The target is a putative Se/S carrier protein-like domain-containing protein from Bacillota.

Target sequence: MDESNIEKQKDFYILFHNYTEGLKLEALLKQNKIKYVISPTPRKLSSFCGMSIKYQKKDEERIAVLVKEHDIKIEGFFGI

Starting antibody Fv, with heavy and light chains each numbered sequentially: VH: EVQLVESGAEVKKPGSSVKVSCKASGGTSRLFTISWVRQAPGQGLEWMGRINVFLGQARYAQKFQGRVTITADESTSTAYMELSSLRSEDTAVYYCARSPGVNNTGALEYWGQGTTVTVSS VL: QSALTQPASVSGSLGQSVTISCTGTSSDIGGYGFVSWYQQHPGKAPNLMIYDSNRASGVSNRFSGSKSGNTASLTISGLQAEDEADYYCSSPSTKDPRVFGGGTKLTVL

Predicted structure:
């Protein structure tokens, strides 16, 4: 059985409180060669910032480690 | 399977503080969010705040800002909620609830058994 | 007072359908796609029934959720005695990361 009923989401985004935190994370993803796409925040995901980072689910834990290690302030990881 | 176990019932005097724990076990991901929701006798559910346990980043409802502190110990997968300056109207059952890490928008999939906090003189 | 408005009570007969409304604003239900619904029996913790119009695992297909504009709806068809409970809607919002409705007591006649 799946870990969660709501894990059937297909697209994954990181949302930010402000643009500066988004740029910090983008630089880290590039440096660590993690695939990402800068995306306008999806309509379903109201946020404080119009910038989001679309990422691949398989990289989620690696990205979370970078976020924690570099104290990047995020709204969270979101799937839709 | 995910399980959330809360600390035992508490009886407190007005003006004091209470700290309730919520230990999460099970599941395959360390990316999850613990929310705190309270329910006064005969009343509805009231969202207090949440924390992403891995990141240690908390958010609070405006009503509780300044009185509630939510923390986590990632190594034990335990979240804590401390409510200060207690009043009789803080008498309630305090639930913790878990959301999967990806879905930080608040579907509260797993719930603890609830912790009864009674504030009386 | 709750940020989302639900009727205080709703009733229906065995085998019939009822709909519970949950009305908010563009700052919560109208602005997000993540309305969720919870069932609570007396003395028990709440239980997730619906999230973003999807049923949680193990939830009967008699339960369905929808939304239009600033109003979300939970519909329960084929009412059974065990459906008698309190029901809460919930949504993210721009001020608080999450808010609840005031709750609706469903009585099965």
């Amino acid at each position: 059985m799946d870990e969660s009923n709501i894990e059937k989401q297909k697209d994954f985004y990181i949302l930010f409180h402000n643009y500066t935190e988004g740029l910090k994370l983008e630089a880290l993803l590039k440096q660590n060669k993690i695939k990402y796409v800068i995306s306008p925040t999806p309509r379903k995901l109201s946020s404080f910032c119009g910038m989001s980072i679309k990422y691949q689910k398989k990289d989620e834990e690696r990205i979370a480690v970078l976020v924690k290690e570099h104290d990047i302030k995020i709204e969270g990881f979101f799937g839709i | 399977e995910v399980q959330l176990v809360e600390s035992g019932a508490e009886v407190k005097k007005p003006g004091s503080s209470v700290k309730v724990s919520c230990k999460a076990s099970g599941g395959t991901s360390r990316l999850f969010t613990i929310s705190w929701v309270r329910q006064a006798p005969g009343q509805g559910l009231e969202w207090m705040g949440r924390i992403n346990v891995f990141l240690g980043q908390a958010r609070y409802a405006q009503k509780f800002q300044g009185r509630v502190t939510i923390t986590a110990d990632e190594s034990t997968s335990t979240a804590y909620m401390e409510l200060s300056s207690l009043r009789s109207e803080d008498t309630a059952v305090y639930y913790c609830a878990r959301s999967p890490g990806v879905n930080n928008t608040g579907a509260l999939e797993y719930w603890g058994q609830g912790t009864t906090v009674t504030v009386s003189s | 007072q709750s940020a989302l408005t639900q009727p205080a009570s709703v009733s229906g007969s065995l085998g019939q359908s009822v709909t519970i409304s949950c009305t908010g604003t563009s700052s919560d239900i109208g602005g997000y796609g993540f309305v969720s619904w919870y069932q609570q029996h007396p003395g028990k913790a709440p239980n997730l029934m619906i999230y973003d119009s999807n049923r949680a695992s193990g939830v009967s297909n008699r339960f369905s959720g929808s939304k239009s504009g600033n109003t979300a709806s939970l519909t329960i068809s084929g009412l059974q005695a065990e459906d008698e409970a309190d029901y809460y809607c919930s949504s993210p919002s721009t001020k608080d990361p999450r808010v609840f409705g005031g709750g609706t007591k469903l009585t099965v006649l």

All structures and binding changes described here are computed predictions, not experimental observations.

The first step is heavy R30Q, replacing a CDR-H1 arginine that forms a salt bridge with target E61. The change is predicted to be neutral and is not kept. Glutamine finds no lasting contact, so the bridge seems to contribute little.

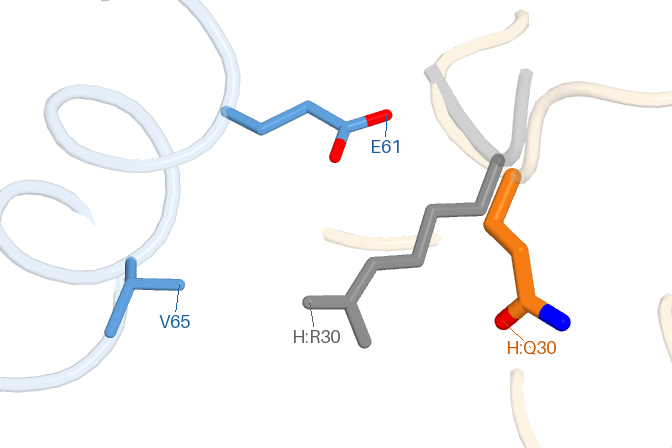
Heavy R30Q is shown with the old side chain in gray, the new one in orange, and target E61 and V65 in blue. Each close-up shows one of several predicted models, with close polar atoms joined by dashes; the text goes by what most predictions agree on, which may be fewer bonds.

Next comes heavy L55V + light G33L. The CDR-H2 leucine rests against target V67, K68 and I74, while the CDR-L1 glycine grazes target K44. Predicted affinity hardly moves, and the starting design stays. Valine only brushes the target helix and the new leucine makes no stable contact, though small gains elsewhere may compensate.

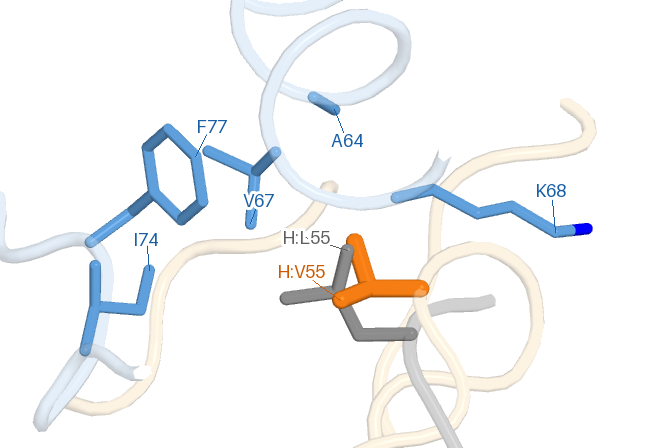
Heavy L55V is shown beside target V67, K68 and I74.

Heavy L31S replaces a CDR-H1 leucine lying against target E60, E61 and A64. The variant is predicted to bind more weakly and is dropped. Serine scarcely reaches target A64, and the heavy R30 salt bridge disappears. Since that bridge looked dispensable, lost nonpolar packing is the likelier cause.

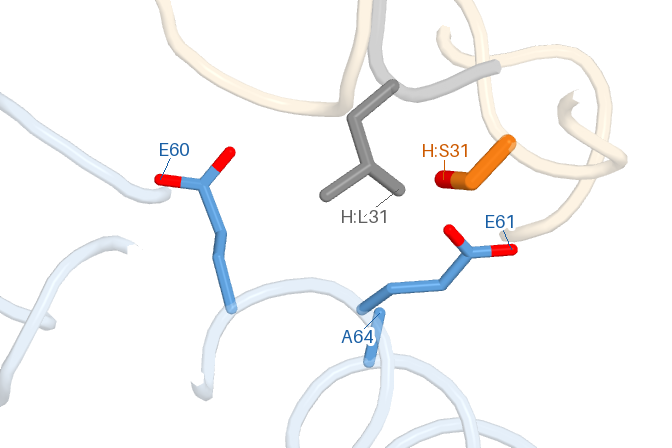
Heavy L31S is shown with target E60, E61 and A64.

In heavy N103I + light P92Y, the CDR-H3 asparagine lightly touches target I6, Q9 and F77, and the CDR-L3 proline has no regular partner. The pair is expected to enhance affinity and is carried forward. Heavy I103 forms backbone-to-backbone hydrogen bonds with target F77 and G79 and leans on F78, which light Y92 also grazes. Pairing with the target strand plausibly helps, although neither change is tested alone.

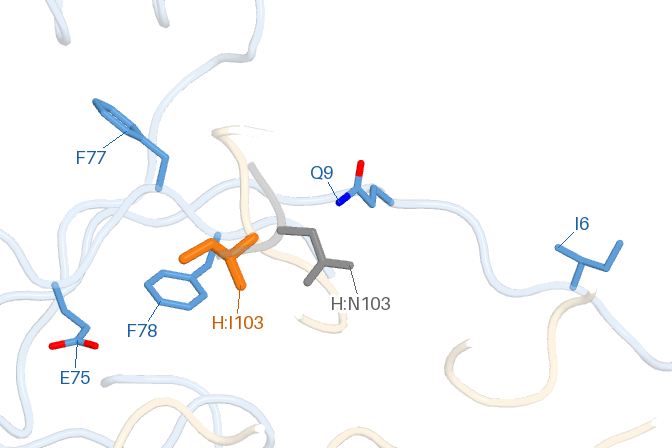
Heavy N103I is shown near target Q9, F77 and F78.

Heavy G101F + light T94V follows. The CDR-H3 glycine just reaches target F77; the CDR-L3 threonine contacts target F78 and hydrogen-bonds to the S46 backbone. This step is predicted to be beneficial, and both changes stay. Phenylalanine spans target E60, A64 and F77, between helix and strand, while valine settles among target L15, L45, S47 and F78. Together they probably bury enough nonpolar surface to outweigh the lost hydrogen bond.

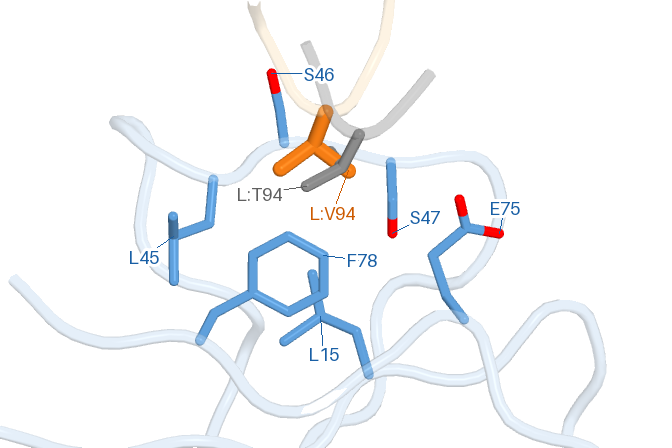
Light T94V is shown among target L15, L45, S46, S47 and F78.

Heavy V102W enlarges a CDR-H3 valine nestled against target F12, F77 and F78. It is expected to reduce affinity, so valine remains. Tryptophan reaches further, to target Q9, K57 and E60, and takes over the backbone bond to target G79 from heavy I103. Its bulk may strain the loop's fit despite the added contacts.

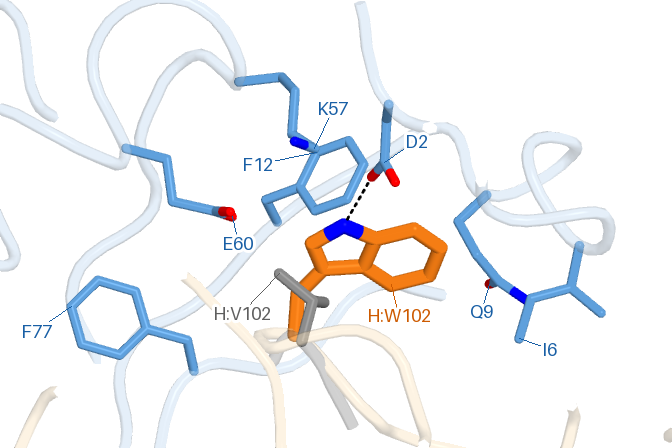
Heavy V102W is shown with target Q9, F12, K57, E60 and F77.

Heavy N52Y alters a CDR-H2 asparagine with no persistent target contact. Predicted to bind more tightly, this variant becomes the best design so far. Tyrosine lies over target G76 and hydrogen-bonds to the F77 backbone. Glycine leaves the strand exposed there, which likely suits a large side chain.

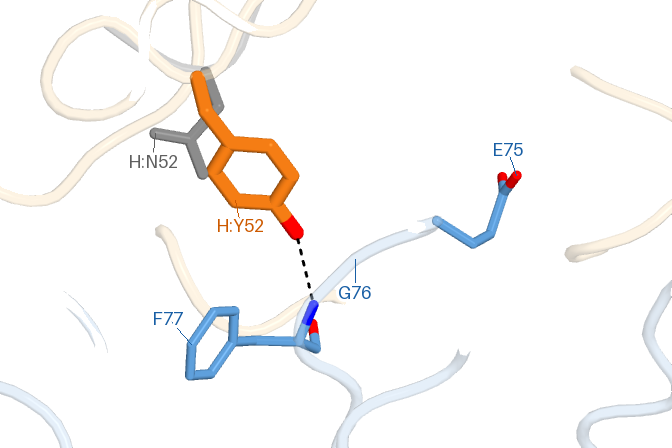
Heavy N52Y is shown beside target E75, G76 and F77.

The next step is heavy S29Y + heavy Y52S + light Y51V. Heavy S29 grazes target E3, heavy Y52 covers target G76, and light Y51, in the framework, contacts target N5 and I6. The combination is predicted to be deleterious and is discarded. The new tyrosine engages the target's N-terminus and E60, but serine loses the strand, valine retains only target I6, and the binder shifts. Uncovering the strand may be part of the cost.

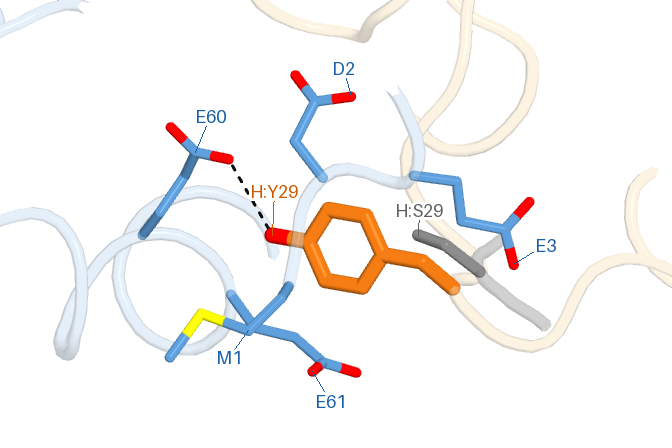
Heavy S29Y is shown with target M1, D2, E3 and E60.

Heavy G27R + heavy L55W + light V94N replaces a glycine skimming target E3, the leucine on target V67, K68 and I74, and the valine among target L15, L45 and F78. This variant is predicted to bind far more weakly and is set aside. Arginine finds no partner, tryptophan adds contacts with target A64 and F77, and asparagine touches only target S46. Abandoning the valine's hydrophobic patch is a likely cause, though crowding by tryptophan could contribute.

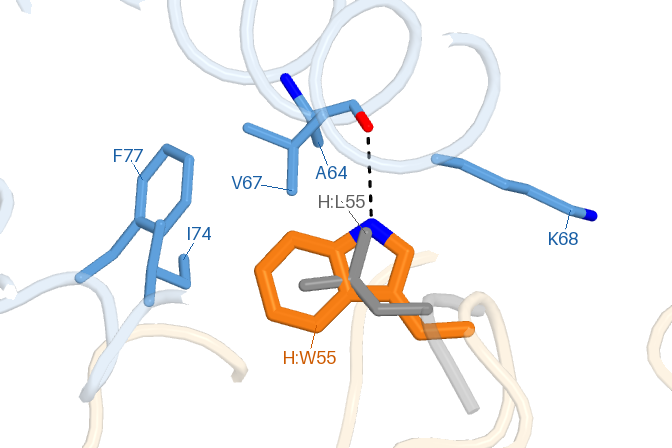
Heavy L55W is shown against target A64, V67, K68, I74 and F77.

In heavy V53F + heavy N104D, the CDR-H2 valine has no lasting contact and the CDR-H3 asparagine rests on target Q9. The predicted effect is neutral, and neither is adopted here. Phenylalanine remains unengaged, while aspartate forms a salt bridge with target K10. The binder shifts and loses bridges to target E3 and E75, perhaps cancelling that gain.

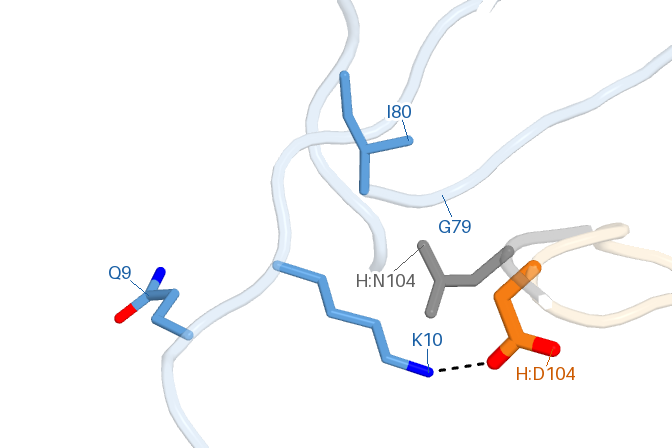
Heavy N104D is shown near target Q9, K10 and G79.

Heavy Y52Q + heavy F101W + heavy N104A changes the tyrosine on target G76, the phenylalanine on target E60, A64 and F77, and the asparagine on target Q9. The set is expected to reduce affinity sharply and is rejected. Glutamine and alanine make only glancing contacts, and tryptophan loses target E60. Looser packing on both strand and helix could explain the drop.

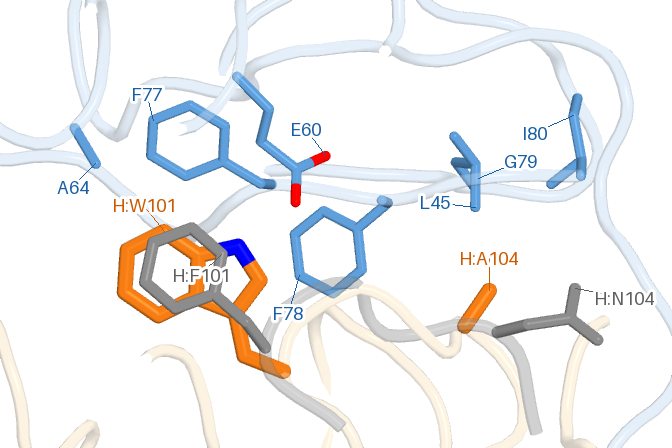
Heavy F101W and heavy N104A are shown with target E60, A64, F77 and G79.

Heavy Y52L + heavy I103L swaps two residues lying along the target strand from G76 to G79. Affinity is predicted to be about the same, leaving the best design so far unchanged. Heavy L52 only brushes target I74 and G76, while heavy L103 keeps the target F77 backbone bond and F78 packing. The tyrosine's hydrogen bond thus appears dispensable, at least in this hydrophobic pairing.

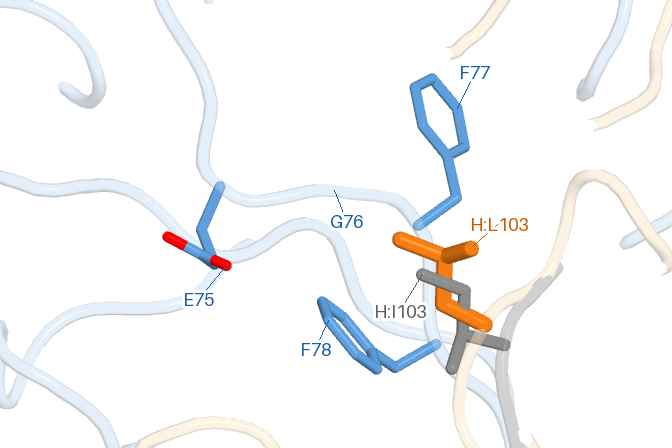
Heavy I103L is shown alongside target G76, F77 and F78.

Heavy T33I + heavy N104D + light R98W revisits the asparagine on target Q9, along with CDR-H1 and CDR-L3 residues that lack stable target contacts. The result is predicted to bind more tightly, and all three are kept. Aspartate again pairs with target K10, while isoleucine and tryptophan stay unengaged. That bridge also formed in a neutral step, so the contacts do not explain the gain.

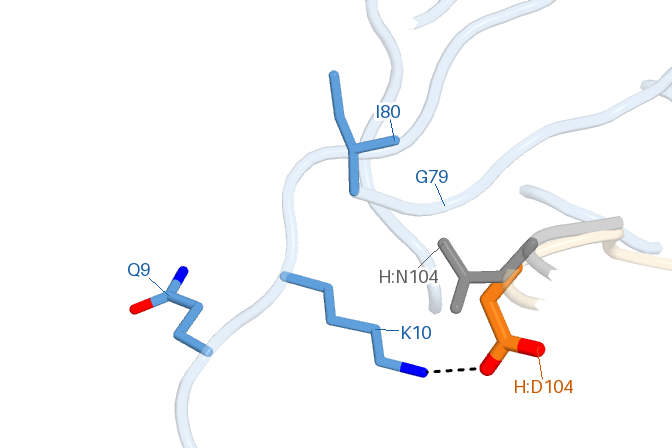
Heavy N104D is shown with target Q9, K10, G79 and I80.

Heavy F101Y + light Y92W modifies two rings, the first against target E60, A64 and F77, the second against target F78. The pair is predicted to be deleterious and is not retained. Both new rings keep those partners, although light V94 and K95 lose contact with target E75 and S47, respectively. A partly buried hydroxyl or a crowded CDR-L3 might be responsible.

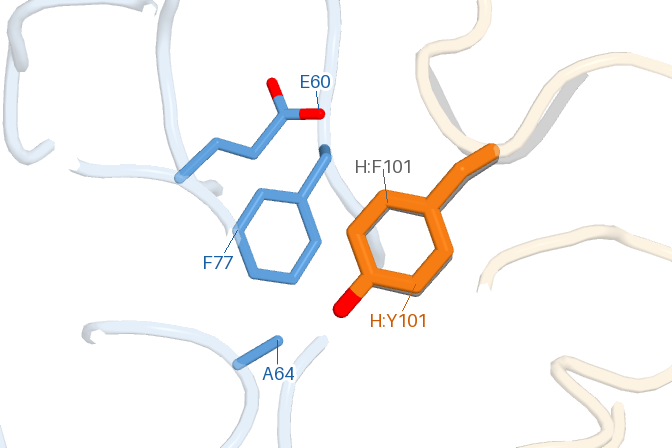
Heavy F101Y is shown beside target E60, A64 and F77.

Heavy Y52N + heavy I103D + heavy D104N replaces the residues touching target G76, F78 and K10, respectively. Much weaker binding is predicted, and none is kept. Heavy N52 leaves the strand, and heavy N104 trades its salt bridge for hydrogen bonds to target Q9 and G79. Heavy D103 retains the target F77 backbone bond but puts a charge against F78, probably at a desolvation cost.

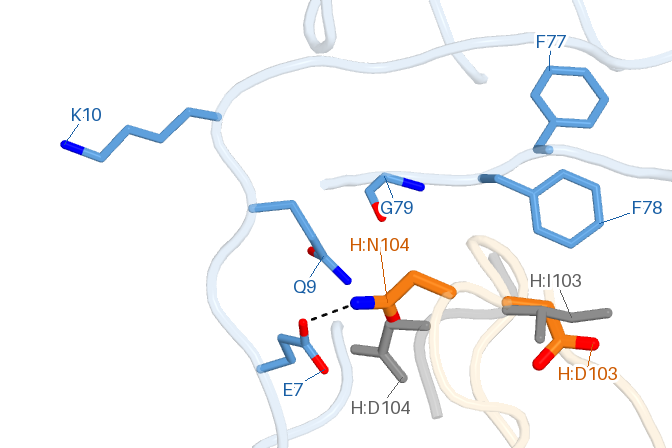
Heavy D104N and heavy I103D are shown with target Q9, K10, F77, F78 and G79.

Heavy Y52R + heavy R59Y changes the tyrosine over target G76 and a CDR-H2 arginine that contacts target F48 and forms a salt bridge with E75. This step is expected to reduce affinity greatly and is dropped. The new arginine still covers target G76 but lacks the F77 hydrogen bond, and target E75 loses its bridges to both heavy R50 and R59. Losing that charge pairing likely matters, though its share is not isolated.

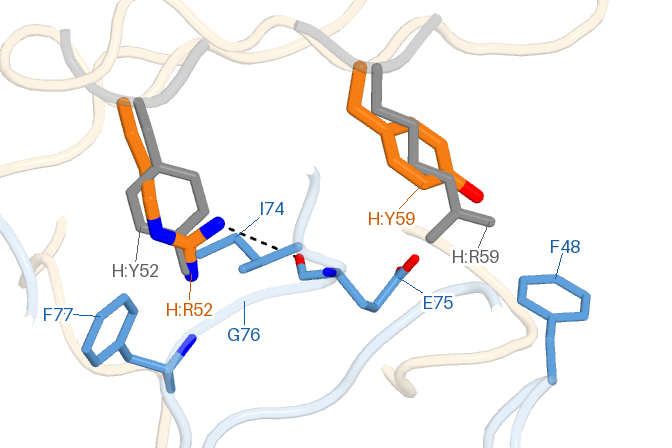
Heavy Y52R and heavy R59Y are shown with target F48, E75, G76 and F77.

The best design overall carries heavy T33I + N52Y + G101F + N103I + N104D and light P92Y + T94V + R98W. It is predicted to bind far more tightly than the start, with a confidently modelled interface.

Final sequence: VH: EVQLVESGAEVKKPGSSVKVSCKASGGTSRLFIISWVRQAPGQGLEWMGRIYVFLGQARYAQKFQGRVTITADESTSTAYMELSSLRSEDTAVYYCARSPFVIDTGALEYWGQGTTVTVSS VL: QSALTQPASVSGSLGQSVTISCTGTSSDIGGYGFVSWYQQHPGKAPNLMIYDSNRASGVSNRFSGSKSGNTASLTISGLQAEDEADYYCSSYSVKDPWVFGGGTKLTVL

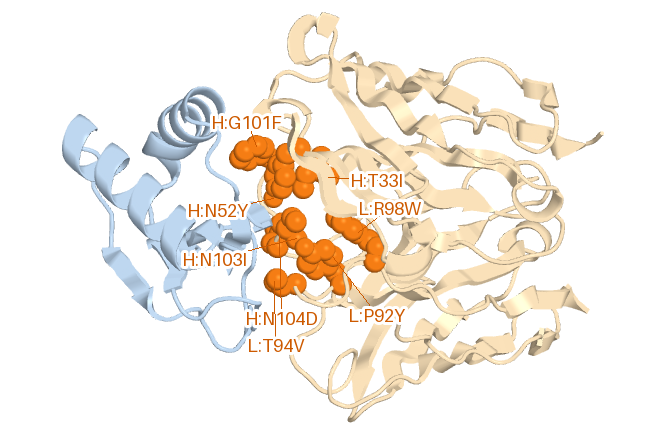
The final complex is shown with the target in pale blue, the binder in pale orange and the changed side chains as orange spheres.

The predictions favor a binder that covers the target strand from E75 to G79 and the neighboring helix with well-fitted hydrophobic side chains. In CDR-H3, that means phenylalanine at heavy 101, a compact valine at heavy 102, and isoleucine or leucine at heavy 103, with its backbone paired to the strand. Tyrosine at heavy 52 is the one gain isolated by a single change, though leucine seems tolerated. Heavy L31, F54 and L55 cover the helix, while light Y92 and V94 flank target F78. Around this core, the favored design pairs heavy R50 and R59 with target E75, and heavy D104 with target K10.

The predictions argue against serine at heavy 31 and tryptophan at heavy 102. Less directly, from combined changes, they disfavor small or flexible polar residues at heavy 52, larger rings at heavy 101, a charge at heavy 103, asparagine at light 94, and leaving target E75 without its arginine partners.